# Mutations in an antibody Fv designed against a DUF4911 protein

The target was a bacterial DUF4911 domain-containing protein, possibly represented here by a single domain. The site combined strand and loop residues with a helical stretch and the C-terminal tail. All structures and binding outcomes below were computed; none was measured.

Target sequence: MQVLPEECSVRNYLIDPYQIHYLRFIIEAYPGMAVVSTVDSTLGLVSIAVAPGCESDILQILEAERETLKLSEVDLNS

Starting Fv: VH: EVQLVESGGGLVQPGGSLRLSCAASGLTISDYYMSWVRQAPGKGLEWVSVFLPDGSTNNADSVKGRFTISRDNSKNTLYLQMNSLRAEDTAVYYCARPIGNVGMGVWGQGTTVTVSS VL: DIQMTQSPSSLSASVGDRVTITCRASQSSSSVINWYQQKPGKAPKLLIYAGEWLESGVPSRFSGSGSGTDFTLTISSLQPEDFAIYYCQEADLGTHTYTFGPGTKVDIK

A model of the two together, with the target as the first chain:
């Protein structure tokens, strides 16, 4: 089951910069669901590209870790 | 432990120039966004300028073309070069560092600039 | 053109009161809201960052909430040390610009 790049949904988050490694660890535990990219490591700004059909699962994971990550969703579209 | 100490404030005539310094200790300034924020007497806070880790900068519209933020990593010091000073530039100038999520969590004590003829 | 407002501009309250301060921010989609406390003669102190998260060492009686253009700082039970001026700030993560609100003064009743 291959996911085309243009079918991934992308969400941007501001998190505790010291927790970027933890976020990657969590996401890597679920192979094929999402890709984490660091947009600005100093600010803790990350981008998560979510495979189609995995959005609900990823959002549940993020909500469960919300306090640990100090997570806030942001929209980087200008 | 983490400290920002501003210096270089004083009395200057309109049209004059002044350079402010912010000496940092307990942190390496090149790892962080660094900002200047000012406060006119009896007034609110106004952001002035930011220096990014990648070396880029941005100034508030009110000071564009007149103020230049810079950094000397070997001295762990941030600067604000202020040219063409006006009376409305009279303020206490703070050096500030965002912590993580863009909140300015570390501030200096401020240095006072008075622009008066 | 970003304009921020705060309401009220000042208030008087007693120790133990619940205090609510509101801030109206721009529609910028790439921004977050921070809250600061400033006492006379002192530098500002960060209380809340990114709308809701407490800065380390800030008492839990402070909380932040809101979305879109309307944001709120709440002090659940005002203490003597909380009499100060409070500022909201919009931080635009895309343009690296920052805008402070005009401030709200909290005085002893």
């Amino acid at each position: 089951m291959q996911v085309l790049p243009e079918e991934c949904s992308v969400r941007n988050y501001l998190i505790d910069p010291y927790q970027i490694h933890y976020l990657r660890f969590i996401i890597e535990a679920y192979p094929g669901m999402a890709v984490v990219s660091t947009v600005d490591s100093t600010l803790g700004l990350v981008s998560i590209a979510v495979a189609p059909g995995c959005e609900s699962d990823i959002l549940q994971i993020l909500e469960a870790e919300r306090e640990t990550l100090k997570l806030s969703e942001v929209d980087l579209n200008s | 432990e983490v400290q920002l100490v501003e210096s270089g404030g004083g009395l200057v005539q309109p049209g004059g120039s002044l350079r402010l310094s912010c000496a940092a200790s307990g942190l390496t300034i090149s790892d962080y966004y660094m900002s200047w924020v000012r406060q006119a007497p009896g007034k609110g806070l106004e952001w002035v300028s930011v220096f990014l880790p990648d070396g880029s900068t941005n100034n508030a519209d009110s000071v564009k073309g007149r103020f230049t933020i810079s950094r000397d990593n070997s001295k762990n010091t941030l600067y604000l070069q202020m040219n063409s000073l006006r009376a409305e530039d009279t303020a206490v100038y703070y050096c500030a560092r965002p912590i993580g999520n863009v909140g300015m969590g570390v501030w200096g004590q401020g240095t006072t600039v008075t622009v008066s003829s | 053109d970003i304009q921020m407002t705060q309401s009220p501009s000042s208030l008087s309250a007693s120790v133990g009161d619940r205090v609510t301060i509101t801030c109206r921010a721009s529609q910028s989609s790439s921004s977050v809201i921070n809250w600061y406390q400033q006492k006379p003669g002192k530098a500002p102190k960060l209380l809340i960052y990114a709308g809701e998260w407490l800065e380390s060492g800030v008492p839990s009686r402070f909380s932040g909430s809101g979305s879109g253009t309307d944001f709120t700082l709440t002090i659940s039970s005002l203490q003597p040390e909380d009499f100060a001026i409070y500022y909201c700030q919009e931080a635009d993560l895309g343009t690296h610009t920052y805008t402070f609100g005009p401030g709200t003064k909290v005085d002893i009743k």

The prefixes H: and L: denote the binder's heavy and light chains, each numbered sequentially, and unprefixed residues belong to the target. Initially, the heavy chain contacted Leu14, Asp40, Thr42 and Leu43. The light chain shared Leu14 and extended from Arg66 to Asn77. The starting design served as the first running best.

## 1. L:Y49I and L:L93G

Framework residue L:Tyr49 grazed Lys70, while L:Leu93 in CDR-L3 packed against Leu14 and Val74. With both mutations, affinity was predicted to fall sharply. No reliable pose emerged. Glycine has no side chain to cover that hydrophobic pair, a plausible cost, although L:Y49I may also have contributed.

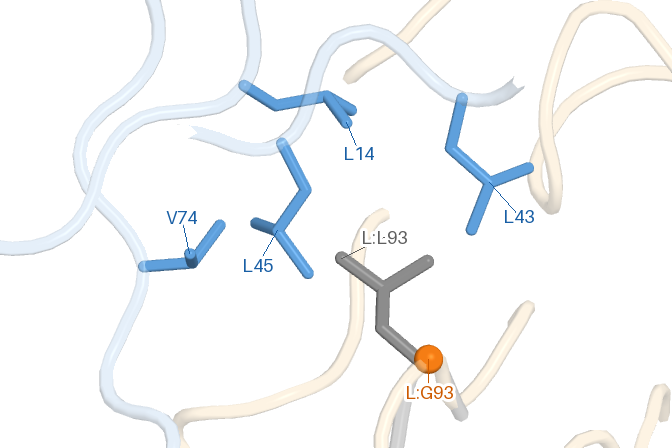
L:L93G laid onto the earlier pose near Leu14, Leu43, Leu45 and Val74, with the old side chain gray, the new orange and target residues blue. Each close-up shows one of several predicted models, with close polar atoms joined by dashes; the text counts only contacts that most of the models share.

## 2. H:P53F and H:N101Y

H:Pro53 in CDR-H2 rested on Thr42, and H:Asn101 in CDR-H3 on Leu14. Carrying both mutations, the binder was impaired in predicted binding. Its placement was uncertain, so contacts could not explain the decline or assign it to either mutation.

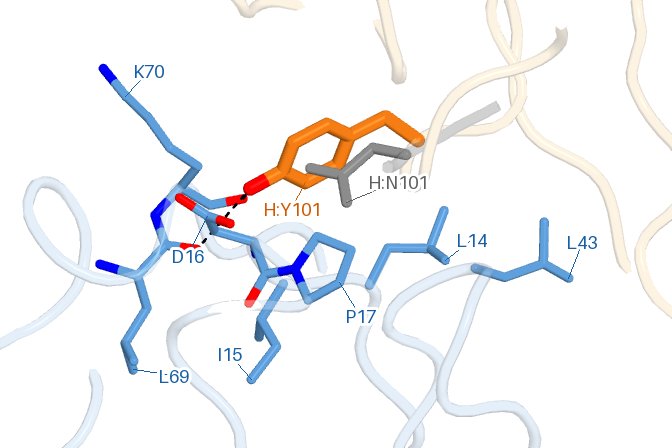
H:N101Y near Leu14, Ile15, Asp16 and Lys70.

## 3. H:G100S and L:G94N

H:Gly100 lay at the edge of Pro17, Thr42 and Leu43, while L:Gly94 had no stable target contact. For this variant, computed affinity improved greatly, and it became the running best.

L:Asn94 hydrogen-bonded to the Leu76 backbone, L:Leu93 gained Leu76, and H:Asn101 packed against Leu43. H:Ser100 made no persistent contact. The new amide may have secured the tail, and replacing two glycines may have stiffened the loops.

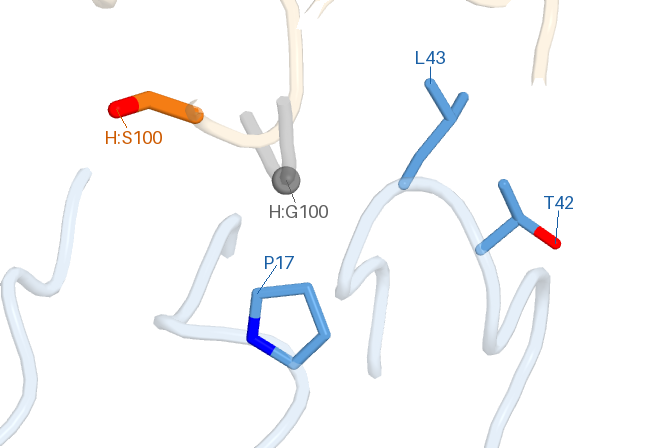
H:G100S near Pro17, Thr42 and Leu43.

## 4. H:N101I and L:L93F

H:Asn101 lay against Leu43, and L:Leu93 against Leu14, Val74 and Leu76. The variant was predicted to perform far worse than the running best. H:Ile101 packed on Leu14 and Ile15 instead, L:Phe93 kept the same partners, and L:Val32 lost Leu14. The bulkier pair may have crowded the surface around Leu14.

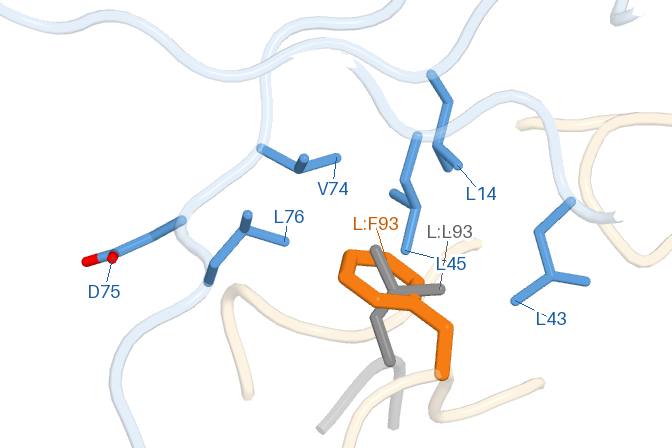
L:L93F near Leu14, Val74 and Leu76.

## 5. H:I99A, H:N101Y and H:V102Y

In CDR-H3, H:Ile99 had no stable contact, H:Asn101 packed on Leu43, and H:Val102 brushed it. The prediction was better binding, and all three mutations were carried forward.

H:Tyr101 packed against Leu14, Ile15, Asp16 and Lys70, hydrogen-bonded to the Asp16 and Lys70 backbones, and paired its own backbone with that of Leu43. H:Tyr102 covered Leu14 and Leu43, while H:Ala99 lightly touched Thr42 and Leu43. Tyrosine probably suited this mixture of hydrophobic surface and accessible backbone. Since H:N101Y also appeared in variant 2, any benefit evidently depended on the accompanying residues.

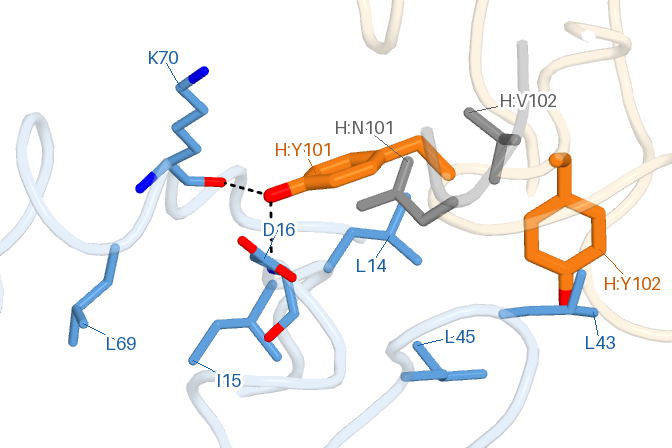
H:N101Y and H:V102Y near Leu14, Ile15, Asp16, Leu43 and Lys70.

## 6. H:S100D, H:Y101L and L:A50D

H:Ser100 now rested on Pro17, H:Tyr101 bridged Asp16 and Lys70, and L:Ala50 in CDR-L2 skimmed Ser72. These mutations were expected to make the binder bind far worse. No dependable pose was obtained. Leucine lacks a hydrogen-bonding side chain, and the added carboxylates may have been unwelcome on an acidic target.

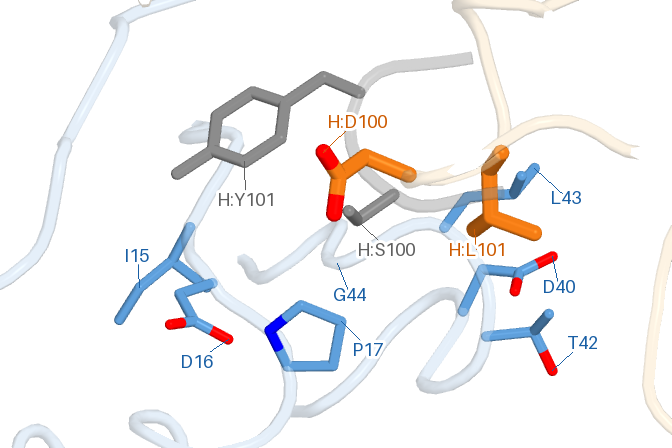
H:Y101L and H:S100D laid onto the earlier pose near Asp16, Pro17, Asp40 and Leu43.

## 7. H:S100E, L:A50L and L:N94S

H:Ser100 contacted Pro17, L:Ala50 lay just beside Ser72, and L:Asn94 bonded to the Leu76 backbone. With these substitutions, modelled affinity dropped steeply, and the binder could not be placed with confidence. Negative charge at H:100, crowding at L:50 and a shorter reach at L:94 were all possible causes.

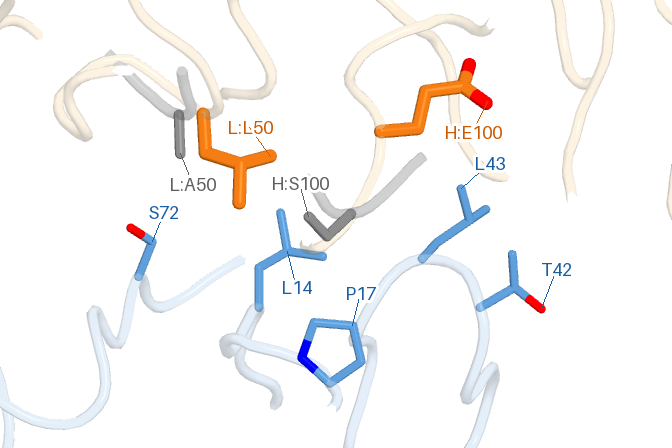
H:S100E and L:A50L laid onto the earlier pose near Pro17, Thr42 and Ser72.

## 8. H:A99G and H:Y101F

H:Ala99 lightly touched Thr42 and Leu43, while H:Tyr101 bonded to the Asp16 and Lys70 backbones. Carrying both mutations, the binder was severely impaired in predicted binding.

H:Phe101 retained most of the packing but lost both bonds. H:Tyr102 also lost Leu14, and L:Ser30 lost bonds to the tail. This pointed to the tyrosine hydroxyl, although glycine may also have loosened the loop.

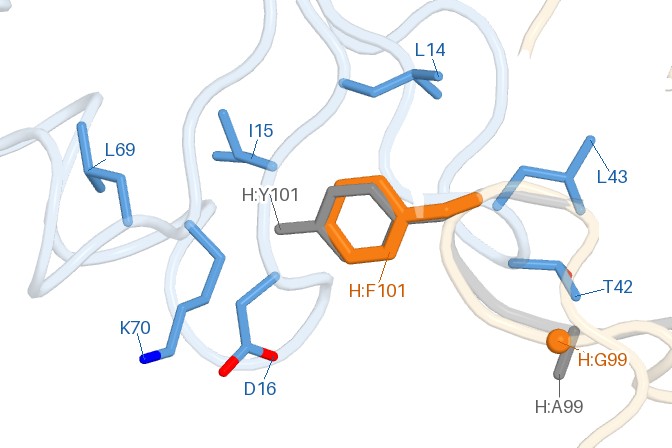
H:Y101F and H:A99G near Leu14, Asp16, Leu43 and Lys70.

## 9. L:W53E and L:L93R

L:Trp53 in CDR-L2 lay across Arg66, Glu67 and Lys70 and hydrogen-bonded to Ser72. L:Leu93 packed against Val74 and Leu76. Computed affinity declined markedly, and no credible pose remained. Both mutations put a charge in place of a nonpolar packing surface, which probably outweighed any attraction between glutamate and the basic residues nearby.

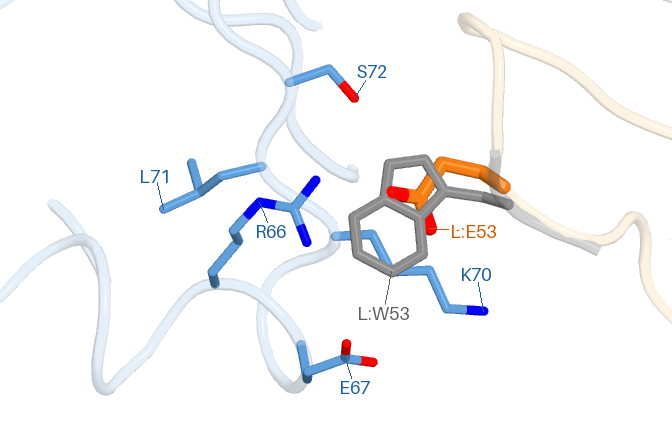
L:W53E laid onto the earlier pose near Arg66, Glu67, Lys70 and Ser72.

## 10. H:P98M and L:V32K

H:Pro98 grazed Leu43, and L:Val32 in CDR-L1 packed on Leu14. In the model, this variant performed far worse than the running best. H:Met98 had no lasting contact, and L:Lys32 left Leu14 to skim Ser72 and Glu73 without a salt bridge. Loss of hydrophobic cover on Leu14 probably contributed, as may the bonds lost from L:Ser30 and L:Trp53.

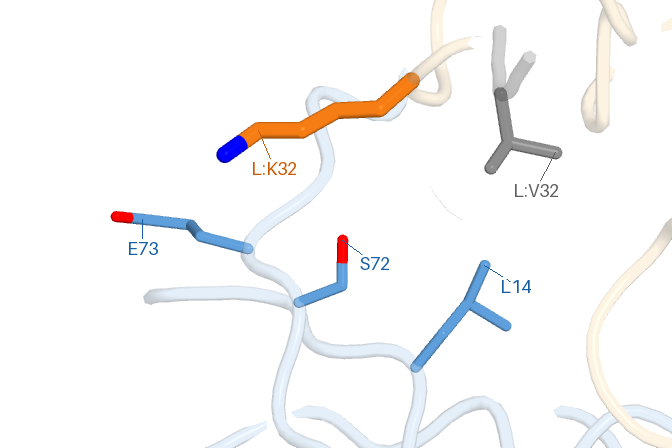
L:V32K near Leu14, Ser72 and Glu73.

## 11. H:L52G and H:P98I

H:Leu52 in CDR-H2 had no stable target contact, and H:Pro98 only brushed Leu43. The prediction was stronger binding, making this the running best.

H:Gly52 remained out of contact, and H:Ile98 touched Leu43 just as lightly. L:Ser29 regained packing on Asp75, while H:Tyr33 lost its hydrogen bond to Asp40. These contacts did not explain the gain, which may have reflected altered loop shape.

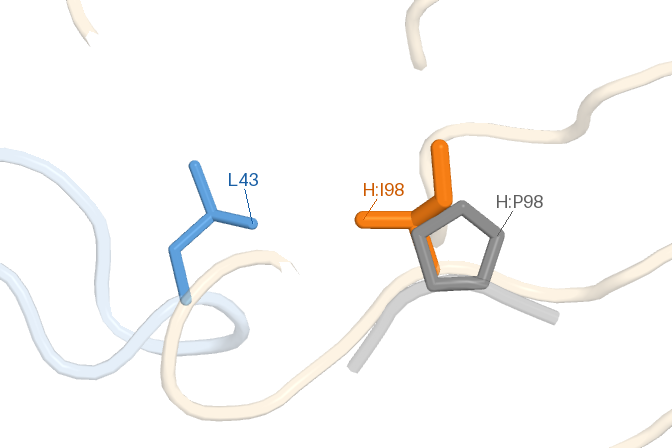
H:P98I near Leu43.

## 12. H:Y101V and L:W53S

H:Tyr101 spanned Leu14, Ile15, Asp16 and Lys70, while L:Trp53 covered Arg66, Glu67, Lys70 and Leu71. The mutations were predicted to weaken binding greatly. No convincing pose was found, probably because two small residues could not replace the broad aromatic contacts around Lys70.

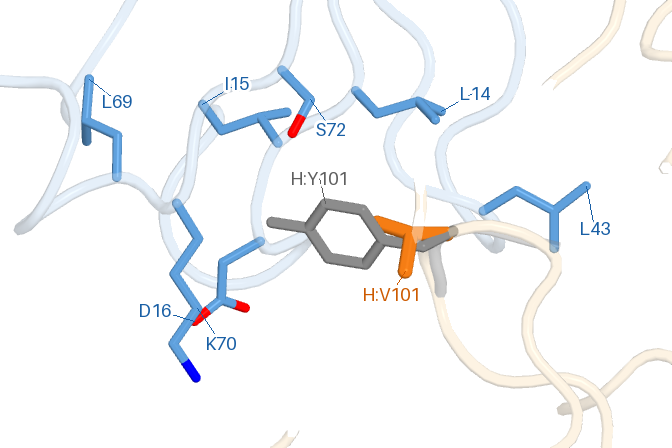
H:Y101V near Leu14, Ile15, Asp16 and Lys70.

## 13. H:D31L, H:I98M and L:S30Y

H:Asp31 and H:Ile98 grazed Thr42 and Leu43, respectively, and L:Ser30 hydrogen-bonded to the Asp75 backbone. With all three mutations, expected affinity fell substantially.

H:Leu31 still grazed Thr42, and H:Met98 lost contact. L:Tyr30 packed along Asp75 through Ser78 and bonded to Ser78, but the Asp75 bonds disappeared, as did a backbone bond between H:Ser100 and Thr42. Wider contact with the chain end apparently did not compensate.

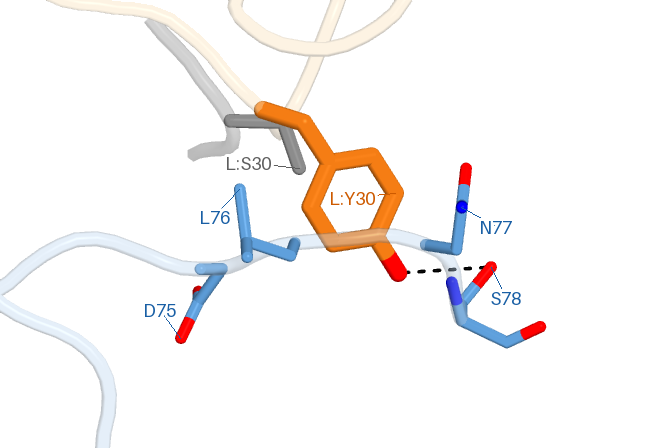
L:S30Y near Asp75, Leu76, Asn77 and Ser78.

## 14. H:Y33V, H:Y101R and L:N94Y

H:Tyr33 packed on Leu43, H:Tyr101 bonded to Asp16 and Lys70, and L:Asn94 bonded to Leu76. Carrying these mutations, the binder was strongly impaired in modelled binding.

H:Val33 kept Leu43. H:Arg101 preserved the bond to the Lys70 backbone but lost its packing there and the Asp16 bond, while L:Tyr94 merely brushed Leu76. Weakened anchoring in two places was a likely cause.

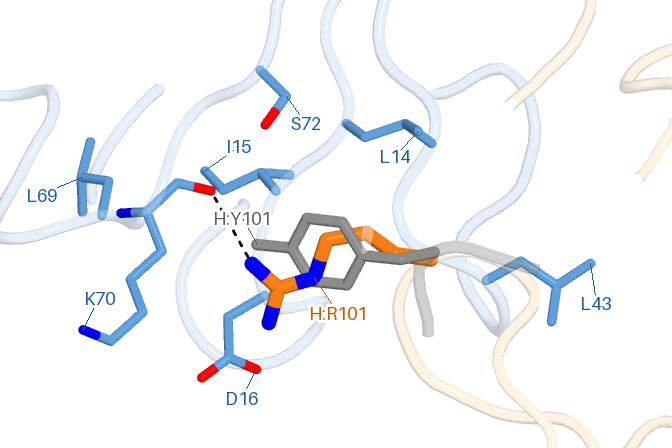
H:Y101R near Leu14, Asp16, Leu43 and Lys70.

## 15. H:Y32Q and H:S100N

H:Tyr32 in CDR-H1 packed on Thr42, while H:Ser100 touched Pro17 and paired backbones with Thr42. Predicted affinity held about steady, and the running best was retained.

H:Asn100 kept both contacts, suggesting that another compact, neutral residue fitted there. H:Gln32 lost Thr42 and packing on Lys70 diminished, perhaps offset by the restored bond between H:Tyr33 and Asp40.

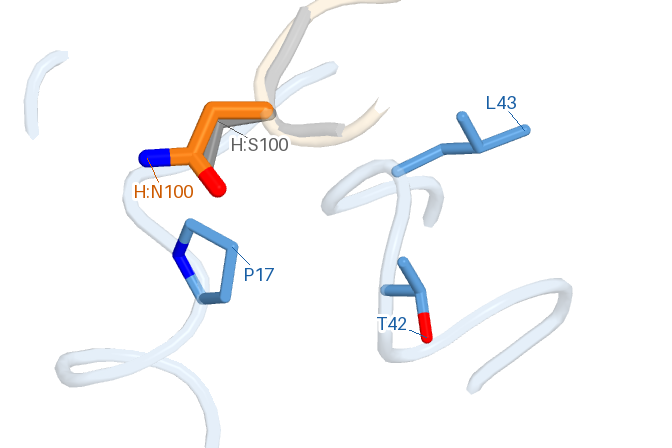
H:S100N near Pro17, Thr42 and Leu43.

## 16. H:Y101N and L:H96Y

H:Tyr101 reached from Leu14 to Lys70, and L:His96 in CDR-L3 was marginally in contact with Leu43. The variant was computed to perform far worse than the running best.

H:Asn101 packed only on Leu14 and bonded to the Ile15 and Leu43 backbones. L:Tyr96 packed on Leu43 and bonded to Asp40. These additions apparently could not replace the bridge between Asp16 and Lys70.

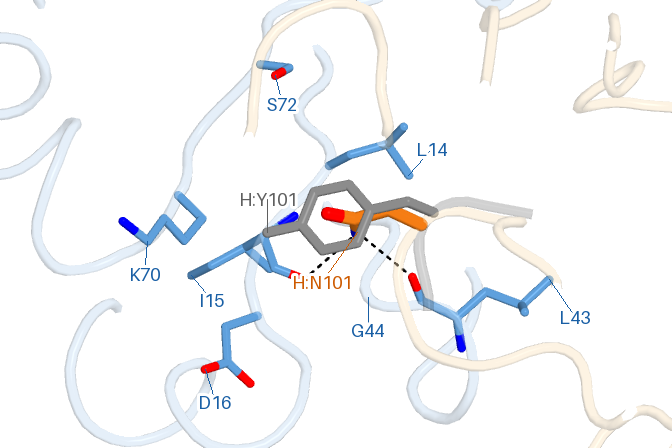
H:Y101N near Leu14, Ile15, Leu43 and Lys70.

## 17. H:A99R and H:Y101T

H:Ala99 skimmed Thr42 and Leu43, and H:Tyr101 contacted Leu14, Ile15, Asp16, Leu43 and Lys70. The prediction was weaker binding. H:Arg99 only grazed Leu43. H:Thr101 kept Leu14 and the backbone pairing with Leu43, but its hydroxyl was presumably too close to the main chain to reach Asp16 or Lys70.

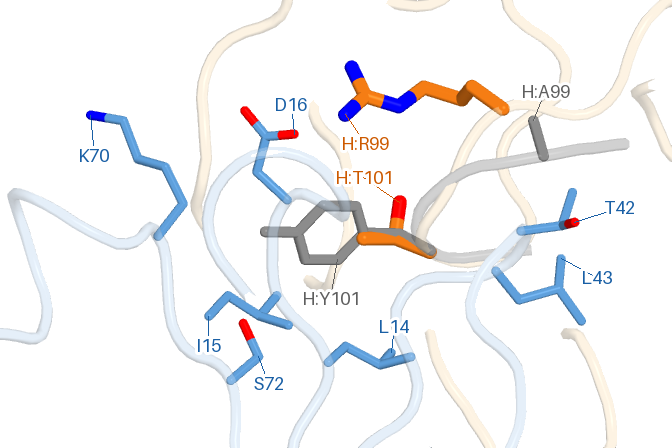
H:Y101T and H:A99R near Leu14, Asp16, Leu43 and Lys70.

## 18. H:Y101T and L:T97L

H:Tyr101 held the contacts just described, while L:Thr97 in CDR-L3 had no stable partner on the target. These mutations were expected to make the binder bind worse. L:Leu97 stayed out of contact, and H:Thr101 behaved as in variant 17. Similar losses with different companion mutations implicated H:Y101T.

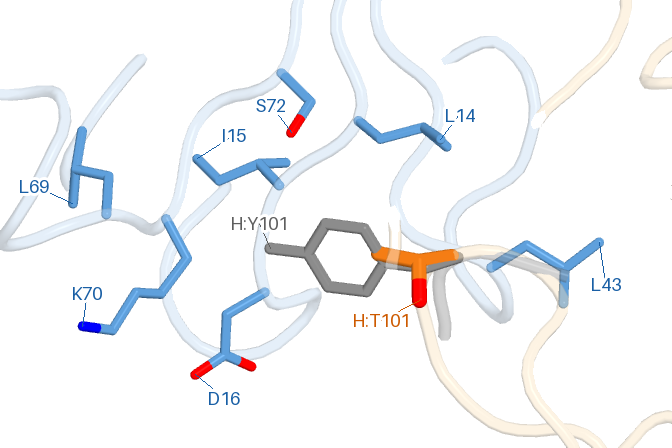
H:Y101T near Leu14, Ile15, Asp16 and Lys70.

## Final design and target preferences

Variant 11 was the best overall, with a confidently modelled interface and far better predicted binding than the start. It carried H:L52G, H:P98I, H:I99A, H:G100S, H:N101Y, H:V102Y and L:G94N.

Final Fv: VH: EVQLVESGGGLVQPGGSLRLSCAASGLTISDYYMSWVRQAPGKGLEWVSVFGPDGSTNNADSVKGRFTISRDNSKNTLYLQMNSLRAEDTAVYYCARIASYYGMGVWGQGTTVTVSS VL: DIQMTQSPSSLSASVGDRVTITCRASQSSSSVINWYQQKPGKAPKLLIYAGEWLESGVPSRFSGSGSGTDFTLTISSLQPEDFAIYYCQEADLNTHTYTFGPGTKVDIK

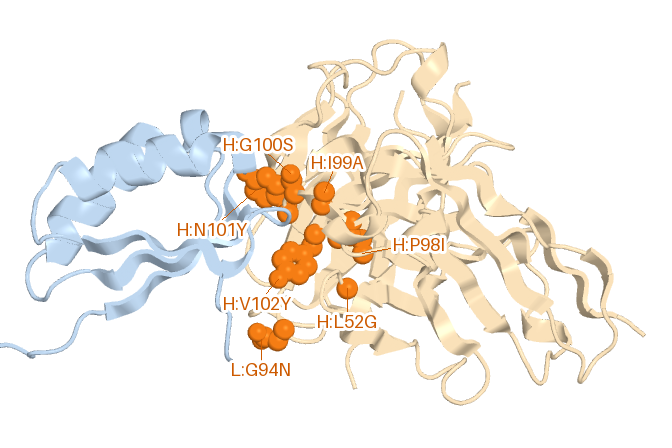
The final complex, with the target pale blue, the binder pale orange and side chains that differ from the start as orange spheres.

Because mutations were always combined, preferences at individual positions remained inferences. The predictions favored tyrosine at H:101, whose ring and distal hydroxyl could both pack and reach the Asp16 and Lys70 backbones. Every variant replacing it fared worse. They also favored hydrophobic cover of Leu14 and Leu43 by H:Tyr102, L:Val32 and H:Tyr33, with compact, neutral serine or asparagine at H:100.

On the light chain, the favored arrangement placed L:Trp53 along Arg66 to Leu71, beside a salt bridge from L:Glu52 to Arg66 and the contact of L:Tyr49 with Lys70. L:Leu93 covered Val74 and Leu76, while the small polar residues L:Ser30 and L:Asn94 held the tail backbone.

The predictions disfavored variants with acidic residues at H:100, charges at L:32, L:53 or L:93, small replacements for the aromatic anchors, or aromatic rings at L:30, L:93 or L:94. New contacts with Asp40 or Ser78 brought no predicted gain when these anchoring interactions were lost.